Student: How does an antibody grip a helical surface where greasy side chains and bare glycine backbone lie beside positively charged lysine and arginine? That is the problem at this site on 30S ribosomal protein S15 from Ostreococcus.

The target is: MAEFQKSASDTGSSGVQIALLTKRIEGLTAHLIKNKKDYATQRGLKKLLGQRSRLQNYLKKRDFNEYSKVMSGLGLRMK

The starting antibody Fv is: VH: QVQLQESGPGLVKPSETLSLTCTVSGFPIRTDLWHWVRQAPGKGLEWLGVIIAGGFRYYNTPFTSRLTISVDTSKNQFSLKLSSVTAADTAVYYCARADDSGFDHWGQGTLVTVSS VL: EIVLTQSPDFQSVTPKEKVTITCRASQSVNSLLHWYQQKPDQSPKLLIKHASQRVSGIPSRFSGSGSGTDFTLTINSLEAEDAATYYCQQSNFSPHTFGQGTKLEIK

Predicted starting complex, target first:
Amino acid sequence: MAEFQKSASDTGSSGVQIALLTKRIEGLTAHLIKNKKDYATQRGLKKLLGQRSRLQNYLKKRDFNEYSKVMSGLGLRMK
Amino acid sequence: QVQLQESGPGLVKPSETLSLTCTVSGFPIRTDLWHWVRQAPGKGLEWLGVIIAGGFRYYNTPFTSRLTISVDTSKNQFSLKLSSVTAADTAVYYCARADDSGFDHWGQGTLVTVSS
Amino acid sequence: EIVLTQSPDFQSVTPKEKVTITCRASQSVNSLLHWYQQKPDQSPKLLIKHASQRVSGIPSRFSGSGSGTDFTLTINSLEAEDAATYYCQQSNFSPHTFGQGTKLEIK
């Protein structure tokens, strides 16, 4: 039985979450262009950006090839 | 709007490879997450895996050794191959798009029967 | 993996009644819990995303609530056309998982 030691080093899970966070971030950014004084949403957006950055850093360190595939597929700049 | 349509053989023999294609129209495949979900007759929904056009893939644990999802951006299609099938793989197979969280677009589904 | 347990598995209901379906997650999924309706021989249809956000075009009688581990789908005044199977699904963890389903039938 493949056990979840894969999950403890599971860069695939990180890639999925980066993609989902990116779609949510795009939606909130579009909303804020039309609603510039929605400060609650601005705070939410900052939290999502932080979560994505941590996952991006994790994936980059653990599996640069997968990191590259995710960033390329989402149209995001690599650092 | 975005439309997804599954295609492929409806009958597959045991131990062979199940192969399906999802054709996407109304949206370029290279900018989103593309999923496969299946449903055995009379049963619930089972998530199989996802691909992003850059080649990133993630498969549900029971399928990691048998499942391959691939994408052809020039045809705006993504595909599923499931090797070494048994009767337990008989199901309706759906392709789907996840927008910001949930699956907001689904194909119509295609029944694949695994039988001698 | 995250197990989603729905209750009830099956319910026979009278039109105009209020129906409540619950979904319990084995770990917190925050608000990344979604609800689908599936009629016979049809693809699932997304009703509610992010626990409580009704998708455009979904009737206002459908609502969702909850966060963490306990979630509820409510149909405030059941219509005959709402006879279907309902699924919850979480996207906070990979693999994504679905509840086992709740079948609603009309008395």
């Amino acid at each position: 039985m493949a056990e979840f030691q894969k999950s403890a080093s599971d860069t695939g899970s990180s890639g999925v979450q980066i993609a989902l966070l990116t779609k949510r971030i795009e939606g909130l950014t579009a909303h804020l262009i039309k609603n510039k004084k929605d400060y609650a949403t601005q705070r939410g957006l900052k939290k999502l950006l932080g979560q994505r950055s941590r996952l991006q850093n994790y994936l980059k360190k653990r599996d640069f090839n997968e990191y590259s595939k995710v960033m390329s597929g989402l149209g995001l700049r690599m650092k | 709007q975005v439309q997804l349509q599954e295609s492929g053989p409806g009958l597959v023999k045991p131990s062979e490879t199940l192969s399906l294609t999802c054709t996407v129209s109304g949206f370029p495949i290279r900018t989103d997450l593309w999923h496969w979900v299946r449903q055995a007759p009379g049963k619930g929904l089972e998530w199989l895996g996802v691909i992003i056009a850059g080649g990133f893939r993630y498969y549900n644990t029971p399928f990691t050794s048998r499942l391959t999802i691939s994408v052809d951006t020039s045809k705006n299609q993504f595909s599923l191959k499931l090797s070494s099938v048994t009767a337990a793989d008989t199901a309706v197979y759906y392709c789907a798009r996840a927008d910001d969280s949930g699956f907001d677009h689904w194909g119509q589904g295609t029944l694949v029967t695994v039988s001698s | 993996e995250i197990v989603l347990t729905q209750s009830p598995d099956f319910q026979s209901v009278t039109p105009k009644e209020k129906v409540t379906i619950t979904c319990r997650a084995s770990q917190s999924v925050n608000s990344l819990l979604h609800w689908y309706q599936q009629k016979p021989d049809q693809s699932p249809k997304l009703l509610i995303k992010h626990a409580s956000q009704r998708v455009s075009g979904i009737p206002s009688r459908f609502s969702g609530s909850g966060s963490g581990t306990d979630f509820t789908l409510t149909i405030n005044s059941l219509e005959a056309e709402d006879a279907a199977t309902y699924y919850c699904q979480q996207s906070n963890f990979s693999p994504h998982t679905f509840g086992q389903g709740t079948k609603l039938e009309i008395k």

Tutor: It has to reconcile shape with charge. Every structure and binding verdict here is a prediction from a modelled interface, not a measurement. H: and L: mark the binder's heavy and light chains, and unprefixed residues are the target's. Numbering is sequential along each chain, following no antibody scheme.

Student: The first design has H:G54L, H:F56G and L:S91K. In CDR-H2, H:Gly54 grazes Lys69 and Gly73, while H:Phe56 covers Gly12, Gly15, Val16, Lys69 and Val70. In CDR-L3, the L:Ser91 backbone hydrogen-bonds to Gln17. Is the set affinity-enhancing, affinity-reducing or neutral?

Tutor: Strongly affinity-reducing, by prediction. The binder cannot be placed reliably, so new contacts are unknown. Removing the ring plausibly uncovers a nonpolar patch, but any of the three substitutions could contribute.

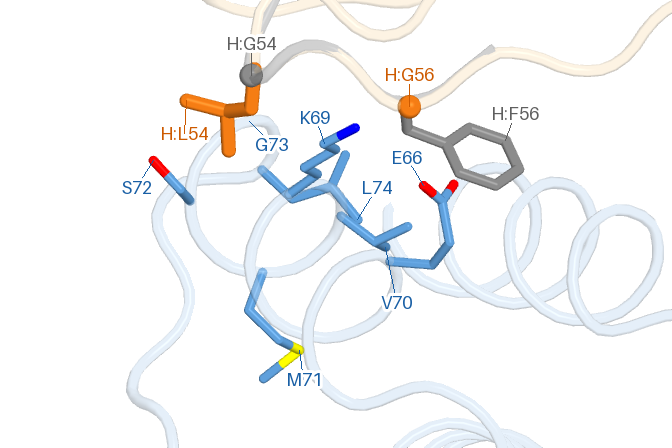
H:F56G and H:G54L are laid onto the earlier pose near Lys69, Val70 and Gly73, with old side chains gray, new ones orange and target residues blue. Here and below, any dashes link polar atoms that lie close in one sampled model; the text goes by what most predictions agree on, which may be fewer bonds.

Student: Imagine a version differing from the start only by H:F56Q and L:H50Y. These replace that ring and a CDR-L2 histidine resting against Arg24. How would its affinity compare?

Tutor: Predicted affinity is lower, so the start remains the running best. The pose is again uncertain. Polar glutamine may suit the valines poorly, though the tyrosine's effect cannot be separated out.

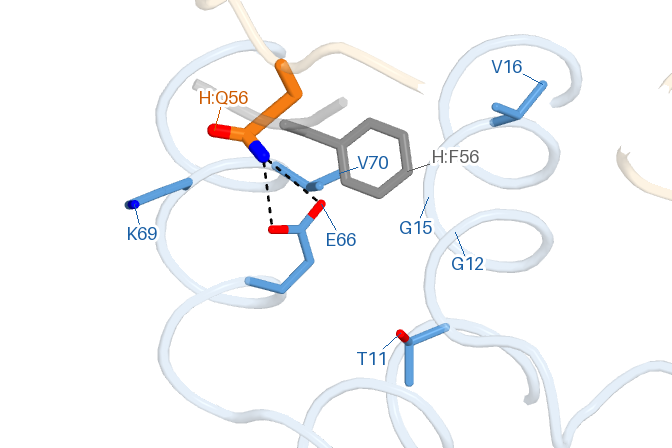
H:F56Q is shown beside Gly12, Gly15, Val16 and Val70.

Student: In CDR-H1, H:Thr31 hydrogen-bonds to Lys23 through its backbone. If I introduce H:T31G, does binding go down?

Tutor: No, predicted binding goes up, and this becomes the running best. H:Gly31 keeps that bond and adds a backbone-to-backbone hydrogen bond with Gly73. Shedding threonine's branched side chain may let the loop settle more comfortably against the target.

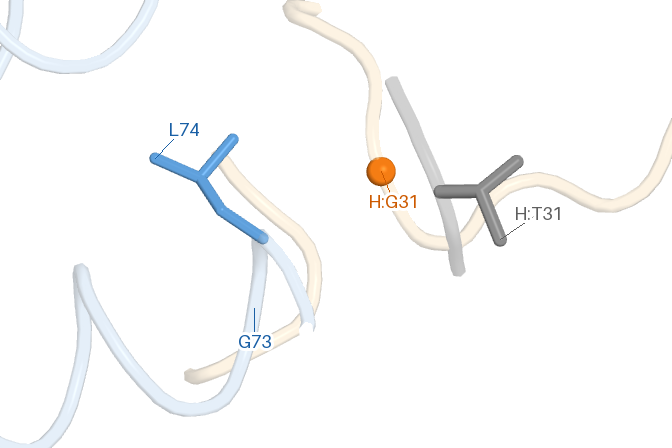
H:T31G is shown near Gly73 and Leu74.

Student: H:Arg30 hydrogen-bonds to the Ser72 backbone, H:Leu33 lies against Ala19, Leu20 and Lys23, and H:Asp100 in CDR-H3 meets Lys23 and Arg24. Is combining H:R30H, H:L33E and H:D100W neutral for binding?

Tutor: No, it is predicted to be highly detrimental, and no dependable pose emerges. Burying a glutamate beside Ala19 and Leu20 is a plausible cost, although the other substitutions may also hurt.

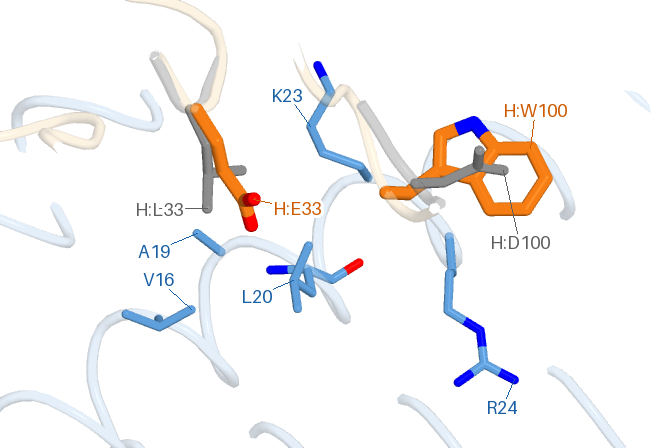
H:L33E and H:D100W are laid onto the earlier pose near Ala19, Leu20, Lys23 and Arg24.

Student: Within CDR-H2, H:Ile52 contacts Gly73 and Leu74, H:Gly54 skims Lys69 and Gly73, and H:Phe56 covers its glycine and valine patch. How do H:I52L, H:G54S and H:F56W affect the thermodynamic favourability of binding?

Tutor: It goes down in the prediction. H:Leu52 keeps both contacts, H:Ser54 hydrogen-bonds to the Lys69 backbone, and H:Trp56 bonds to Glu66 but leaves Gly12. H:Gly31 loses its Gly73 bond. The added bulk may disturb the fit more than the new bonds repay.

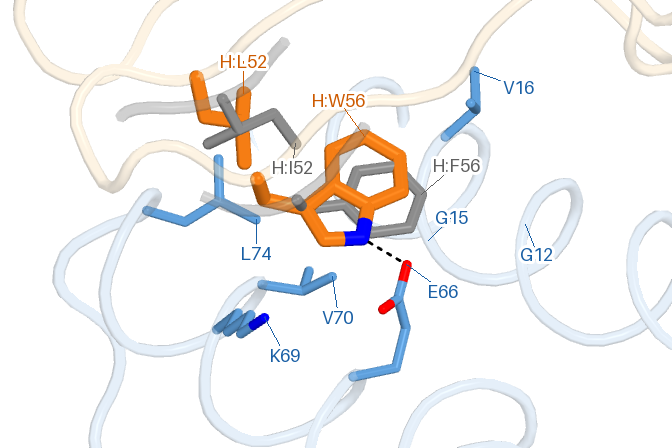
H:F56W and H:I52L are shown with Val16, Glu66, Val70 and Leu74.

Student: Take H:F56L alone, replacing the ring over Gly12, Gly15, Val16 and Val70. How would you categorise it?

Tutor: As sharply affinity-reducing in the model, with no trustworthy placement. This isolates the position and suggests that being hydrophobic is insufficient. Glycines leave helix backbone exposed, and a flat ring probably fits there better than branched leucine.

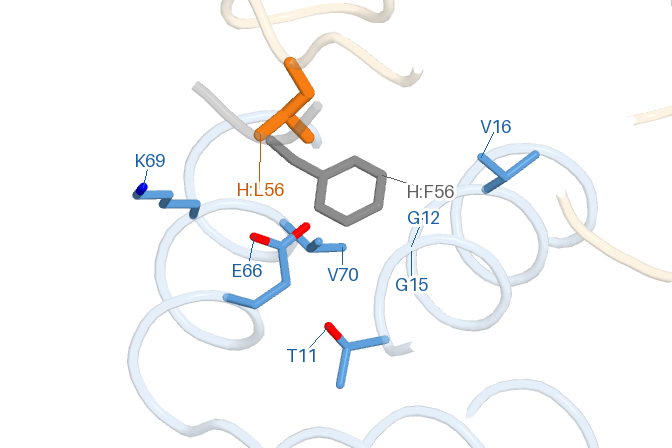
H:F56L is shown among Gly12, Gly15, Val16 and Val70.

Student: Picture the running best with H:D99W, H:S101Y and L:H96V. The old residues make only glancing contacts: H:Asp99 with Lys23, H:Ser101 with Leu20, and L:His96 with Val16 and Leu20. How does affinity compare?

Tutor: It is expected to be lower. H:Trp99 leans on Lys23, H:Tyr101 meets Leu20 and Arg24, and H:Asp100 gains a salt bridge to Arg24, while L:Val96 makes no lasting contact. These mostly added contacts do not explain the decline.

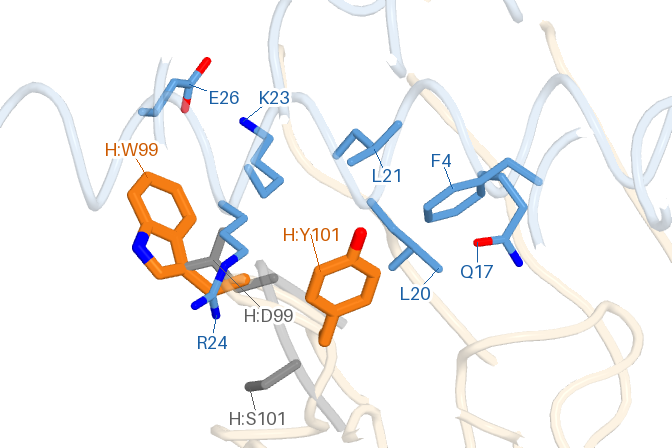
H:S101Y and H:D99W are shown near Leu20, Lys23 and Arg24.

Student: H:Gly31 has its backbone bonds to Lys23 and Gly73. If I introduce H:G31R, does binding drop?

Tutor: No, computed binding holds about steady, and glycine stays. H:Arg31 loses both bonds and only brushes Gly73, but a like-charge approach between H:Arg57 and Lys69 also disappears. These effects may offset each other, or those bonds may matter little.

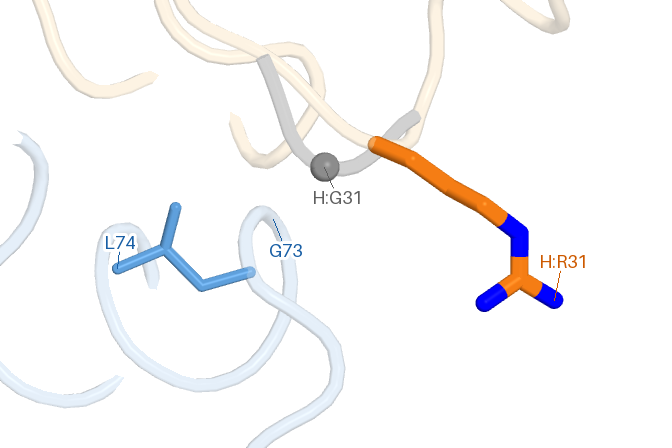
H:G31R is shown beside Gly73 and Leu74.

Student: Is the combination of H:I52L, H:S101Y and L:S94V neutral? H:Ile52 sits against Gly73 and Leu74, H:Ser101 just reaches Leu20, and L:Ser94 in CDR-L3 contacts Ser13.

Tutor: No, it is predicted to be beneficial, and all three carry forward. H:Leu52 adds Val70, H:Tyr101 lies against Leu20 and Arg24, and L:Val94 adds Val16. Broader nonpolar coverage may outweigh H:Gly31 losing its Lys23 bond and H:Arg97 nearing that lysine. Both heavy-chain substitutions also appear in earlier losing designs, so context may matter, and none earns sole credit.

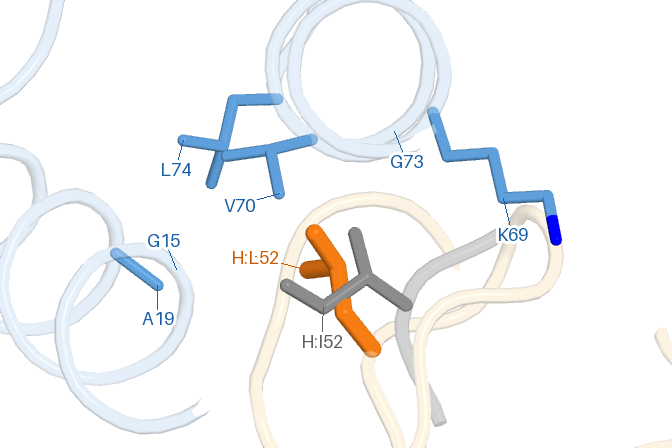
H:I52L is shown with Val70, Gly73 and Leu74.

Student: H:Phe56 still covers Gly12, Gly15, Val16 and Val70. What does H:F56N do to the favourability of binding?

Tutor: Predicted favourability falls steeply. H:Asn56 hydrogen-bonds to Glu66 and the Gly12 backbone, but gives up Gly15 and Val70. The pose shifts, with H:Leu52 losing Val70 and L:Val94 losing Ser13. Polar bonds apparently cannot replace the ring's fit.

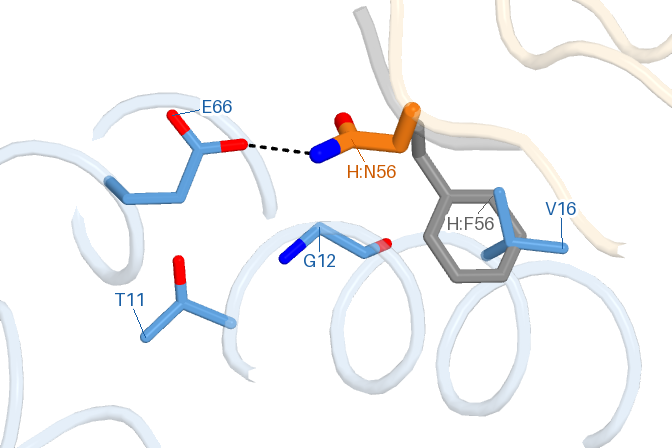
H:F56N is shown near Gly12, Val16 and Glu66, with the old binder laid onto the new pose.

Student: Categorise H:A98I with L:N30G and L:H96F. The H:Ala98 backbone bonds to Lys23, L:Asn30 in CDR-L1 has no persistent target contact, and L:His96 grazes Leu20.

Tutor: Affinity-reducing, as modelled. The binder sits differently, with the H:Ile98 backbone bonding to Lys36, L:Phe96 against Ile33, and L:Gly30 still unengaged. The larger side chains may fit the original arrangement poorly.

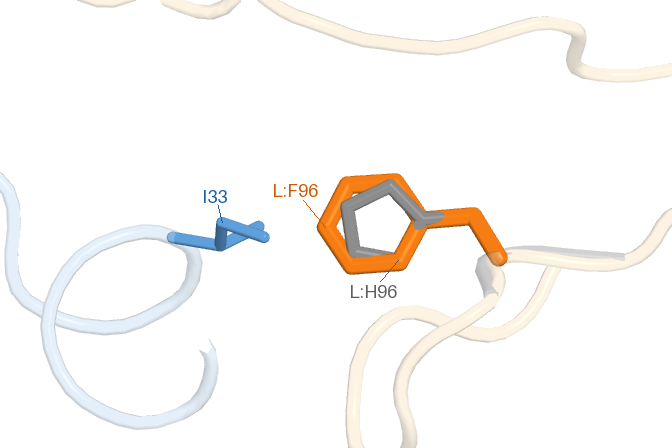
L:H96F is shown beside Ile33, with the old binder laid onto the new pose.

Student: Suppose CDR-H3 takes H:R97E, H:D99E and H:D100Y. H:Arg97 is close to the similarly charged Lys23, H:Asp99 brushes that lysine, and H:Asp100 forms a salt bridge with Arg24. How would affinity compare?

Tutor: Expected affinity is below that of the running best. In a shifted pose, H:Glu97 pairs with Lys23 and H:Glu99 hardly reaches it, while H:Tyr100 contacts Arg24 without balancing its charge. The lost salt bridge may matter more than the new one.

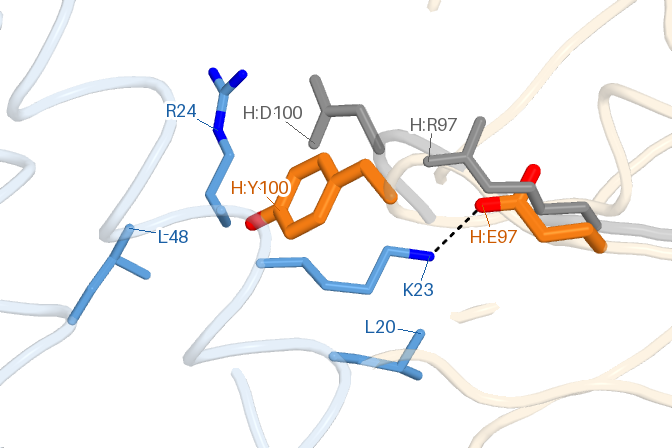
H:D100Y and H:R97E are shown with Leu20, Lys23 and Arg24.

Student: H:Gly31 now skims Gly73 and Leu74, H:Phe56 occupies its usual patch, and H:Tyr101 rests against Leu20 and Arg24. With H:G31N, H:F56Y and H:Y101G, does binding go down?

Tutor: Yes, predicted binding drops. In a different pose, H:Tyr56 meets Ile25, Leu45 and Leu49 and hydrogen-bonds to Thr29. H:Asn31 makes no stable contact, and H:Gly101 grazes Ile33 and Lys34. Adding a hydroxyl to one ring while deleting another may undermine the original fit.

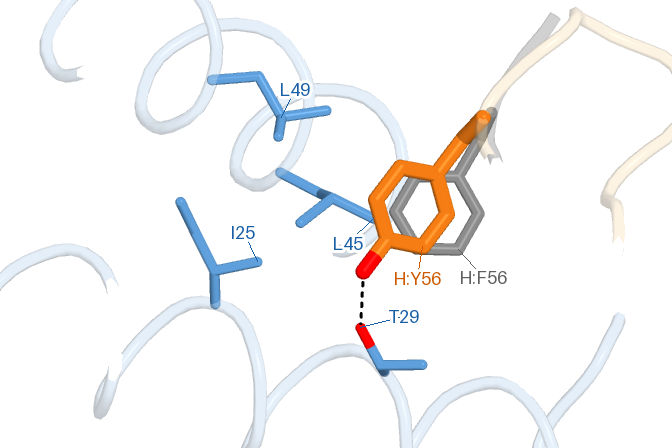
H:F56Y is shown among Ile25, Thr29, Leu45 and Leu49, with the old binder laid onto the new pose.

Student: H:Asp32 in CDR-H1 forms a salt bridge with Lys23, while H:Arg57 now has no consistent target partner. Is H:D32N with H:R57S neutral?

Tutor: No, the pair is beneficial in the prediction and joins the running best. H:Asn32 hydrogen-bonds to Lys23, and H:Ser57 lightly touches Glu66. Lys23 also gains a salt bridge with H:Asp99, regains the H:Gly31 bond and is no longer close to H:Arg97. The lysine seems better accommodated, though either substitution could drive the gain.

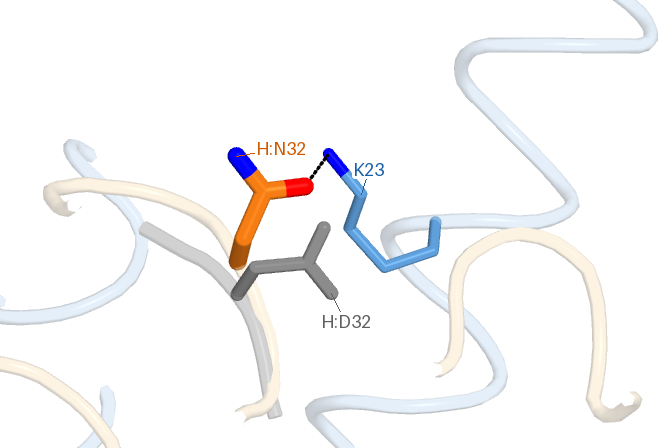
H:D32N is shown beside Lys23.

Student: H:Gly54 just reaches Lys69, and L:Phe93 brushes Glu3. How do H:G54S and L:F93N affect the favourability of binding?

Tutor: It is computed to be essentially unaffected, so neither is kept. H:Ser54 hydrogen-bonds to the backbones of Lys69 and Gly73 and contacts Ser72, while L:Asn93 is unengaged. The new bonds may merely repay the cost of displacing water.

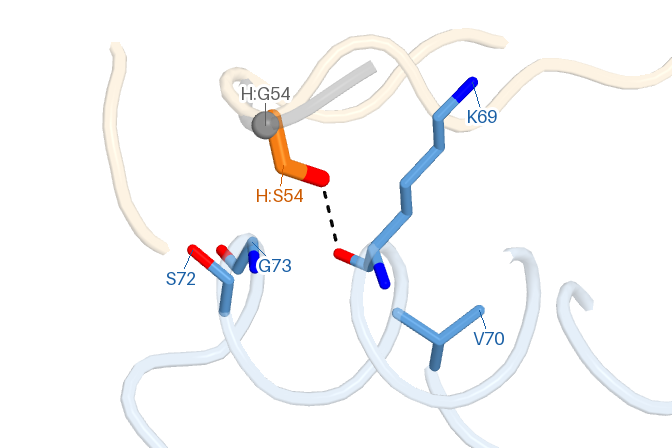
H:G54S is shown with Lys69, Ser72 and Gly73.

Student: Which design is best overall?

Tutor: The one carrying H:T31G, H:D32N, H:I52L, H:R57S, H:S101Y and L:S94V. Its predicted binding is far better than the start's, and its interface is confidently modelled.

Its sequence is: VH: QVQLQESGPGLVKPSETLSLTCTVSGFPIRGNLWHWVRQAPGKGLEWLGVILAGGFSYYNTPFTSRLTISVDTSKNQFSLKLSSVTAADTAVYYCARADDYGFDHWGQGTLVTVSS VL: EIVLTQSPDFQSVTPKEKVTITCRASQSVNSLLHWYQQKPDQSPKLLIKHASQRVSGIPSRFSGSGSGTDFTLTINSLEAEDAATYYCQQSNFVPHTFGQGTKLEIK

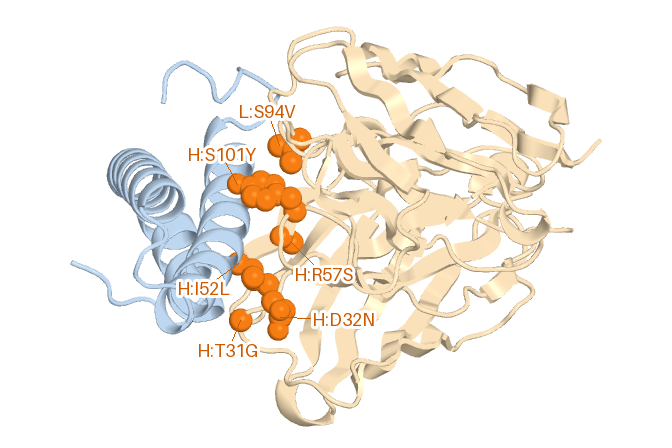
The final complex shows the target in pale blue and the binder in pale orange, with side chains that differ from the start as orange spheres.

Student: So what does this target want from a binder?

Tutor: Most clearly, the predictions favour H:Phe56, a flat nonpolar ring over Gly12, Gly15, Val16 and Val70. Around it they favour hydrophobic coverage: H:Leu33 on Ala19 and Leu20, H:Leu52 on Val70 and Leu74, H:Tyr58 and L:Val94 on Val16, and H:Tyr101 on Leu20 and Arg24.

They also favour well-placed polar partners for the positive charges. Lys23 takes the H:Gly31 backbone, neutral H:Asn32 and acidic H:Asp99, while Arg24 takes H:Asp100 and L:His50. Only heavy-chain positions 31 and 56 are varied alone, so the other preferences are less certain.

The predictions argue against replacing H:Phe56 and, more tentatively, against putting charge at H:Leu33, trading H:Asp100 for an aromatic residue, or gaining hydrogen bonds at the expense of nonpolar fit.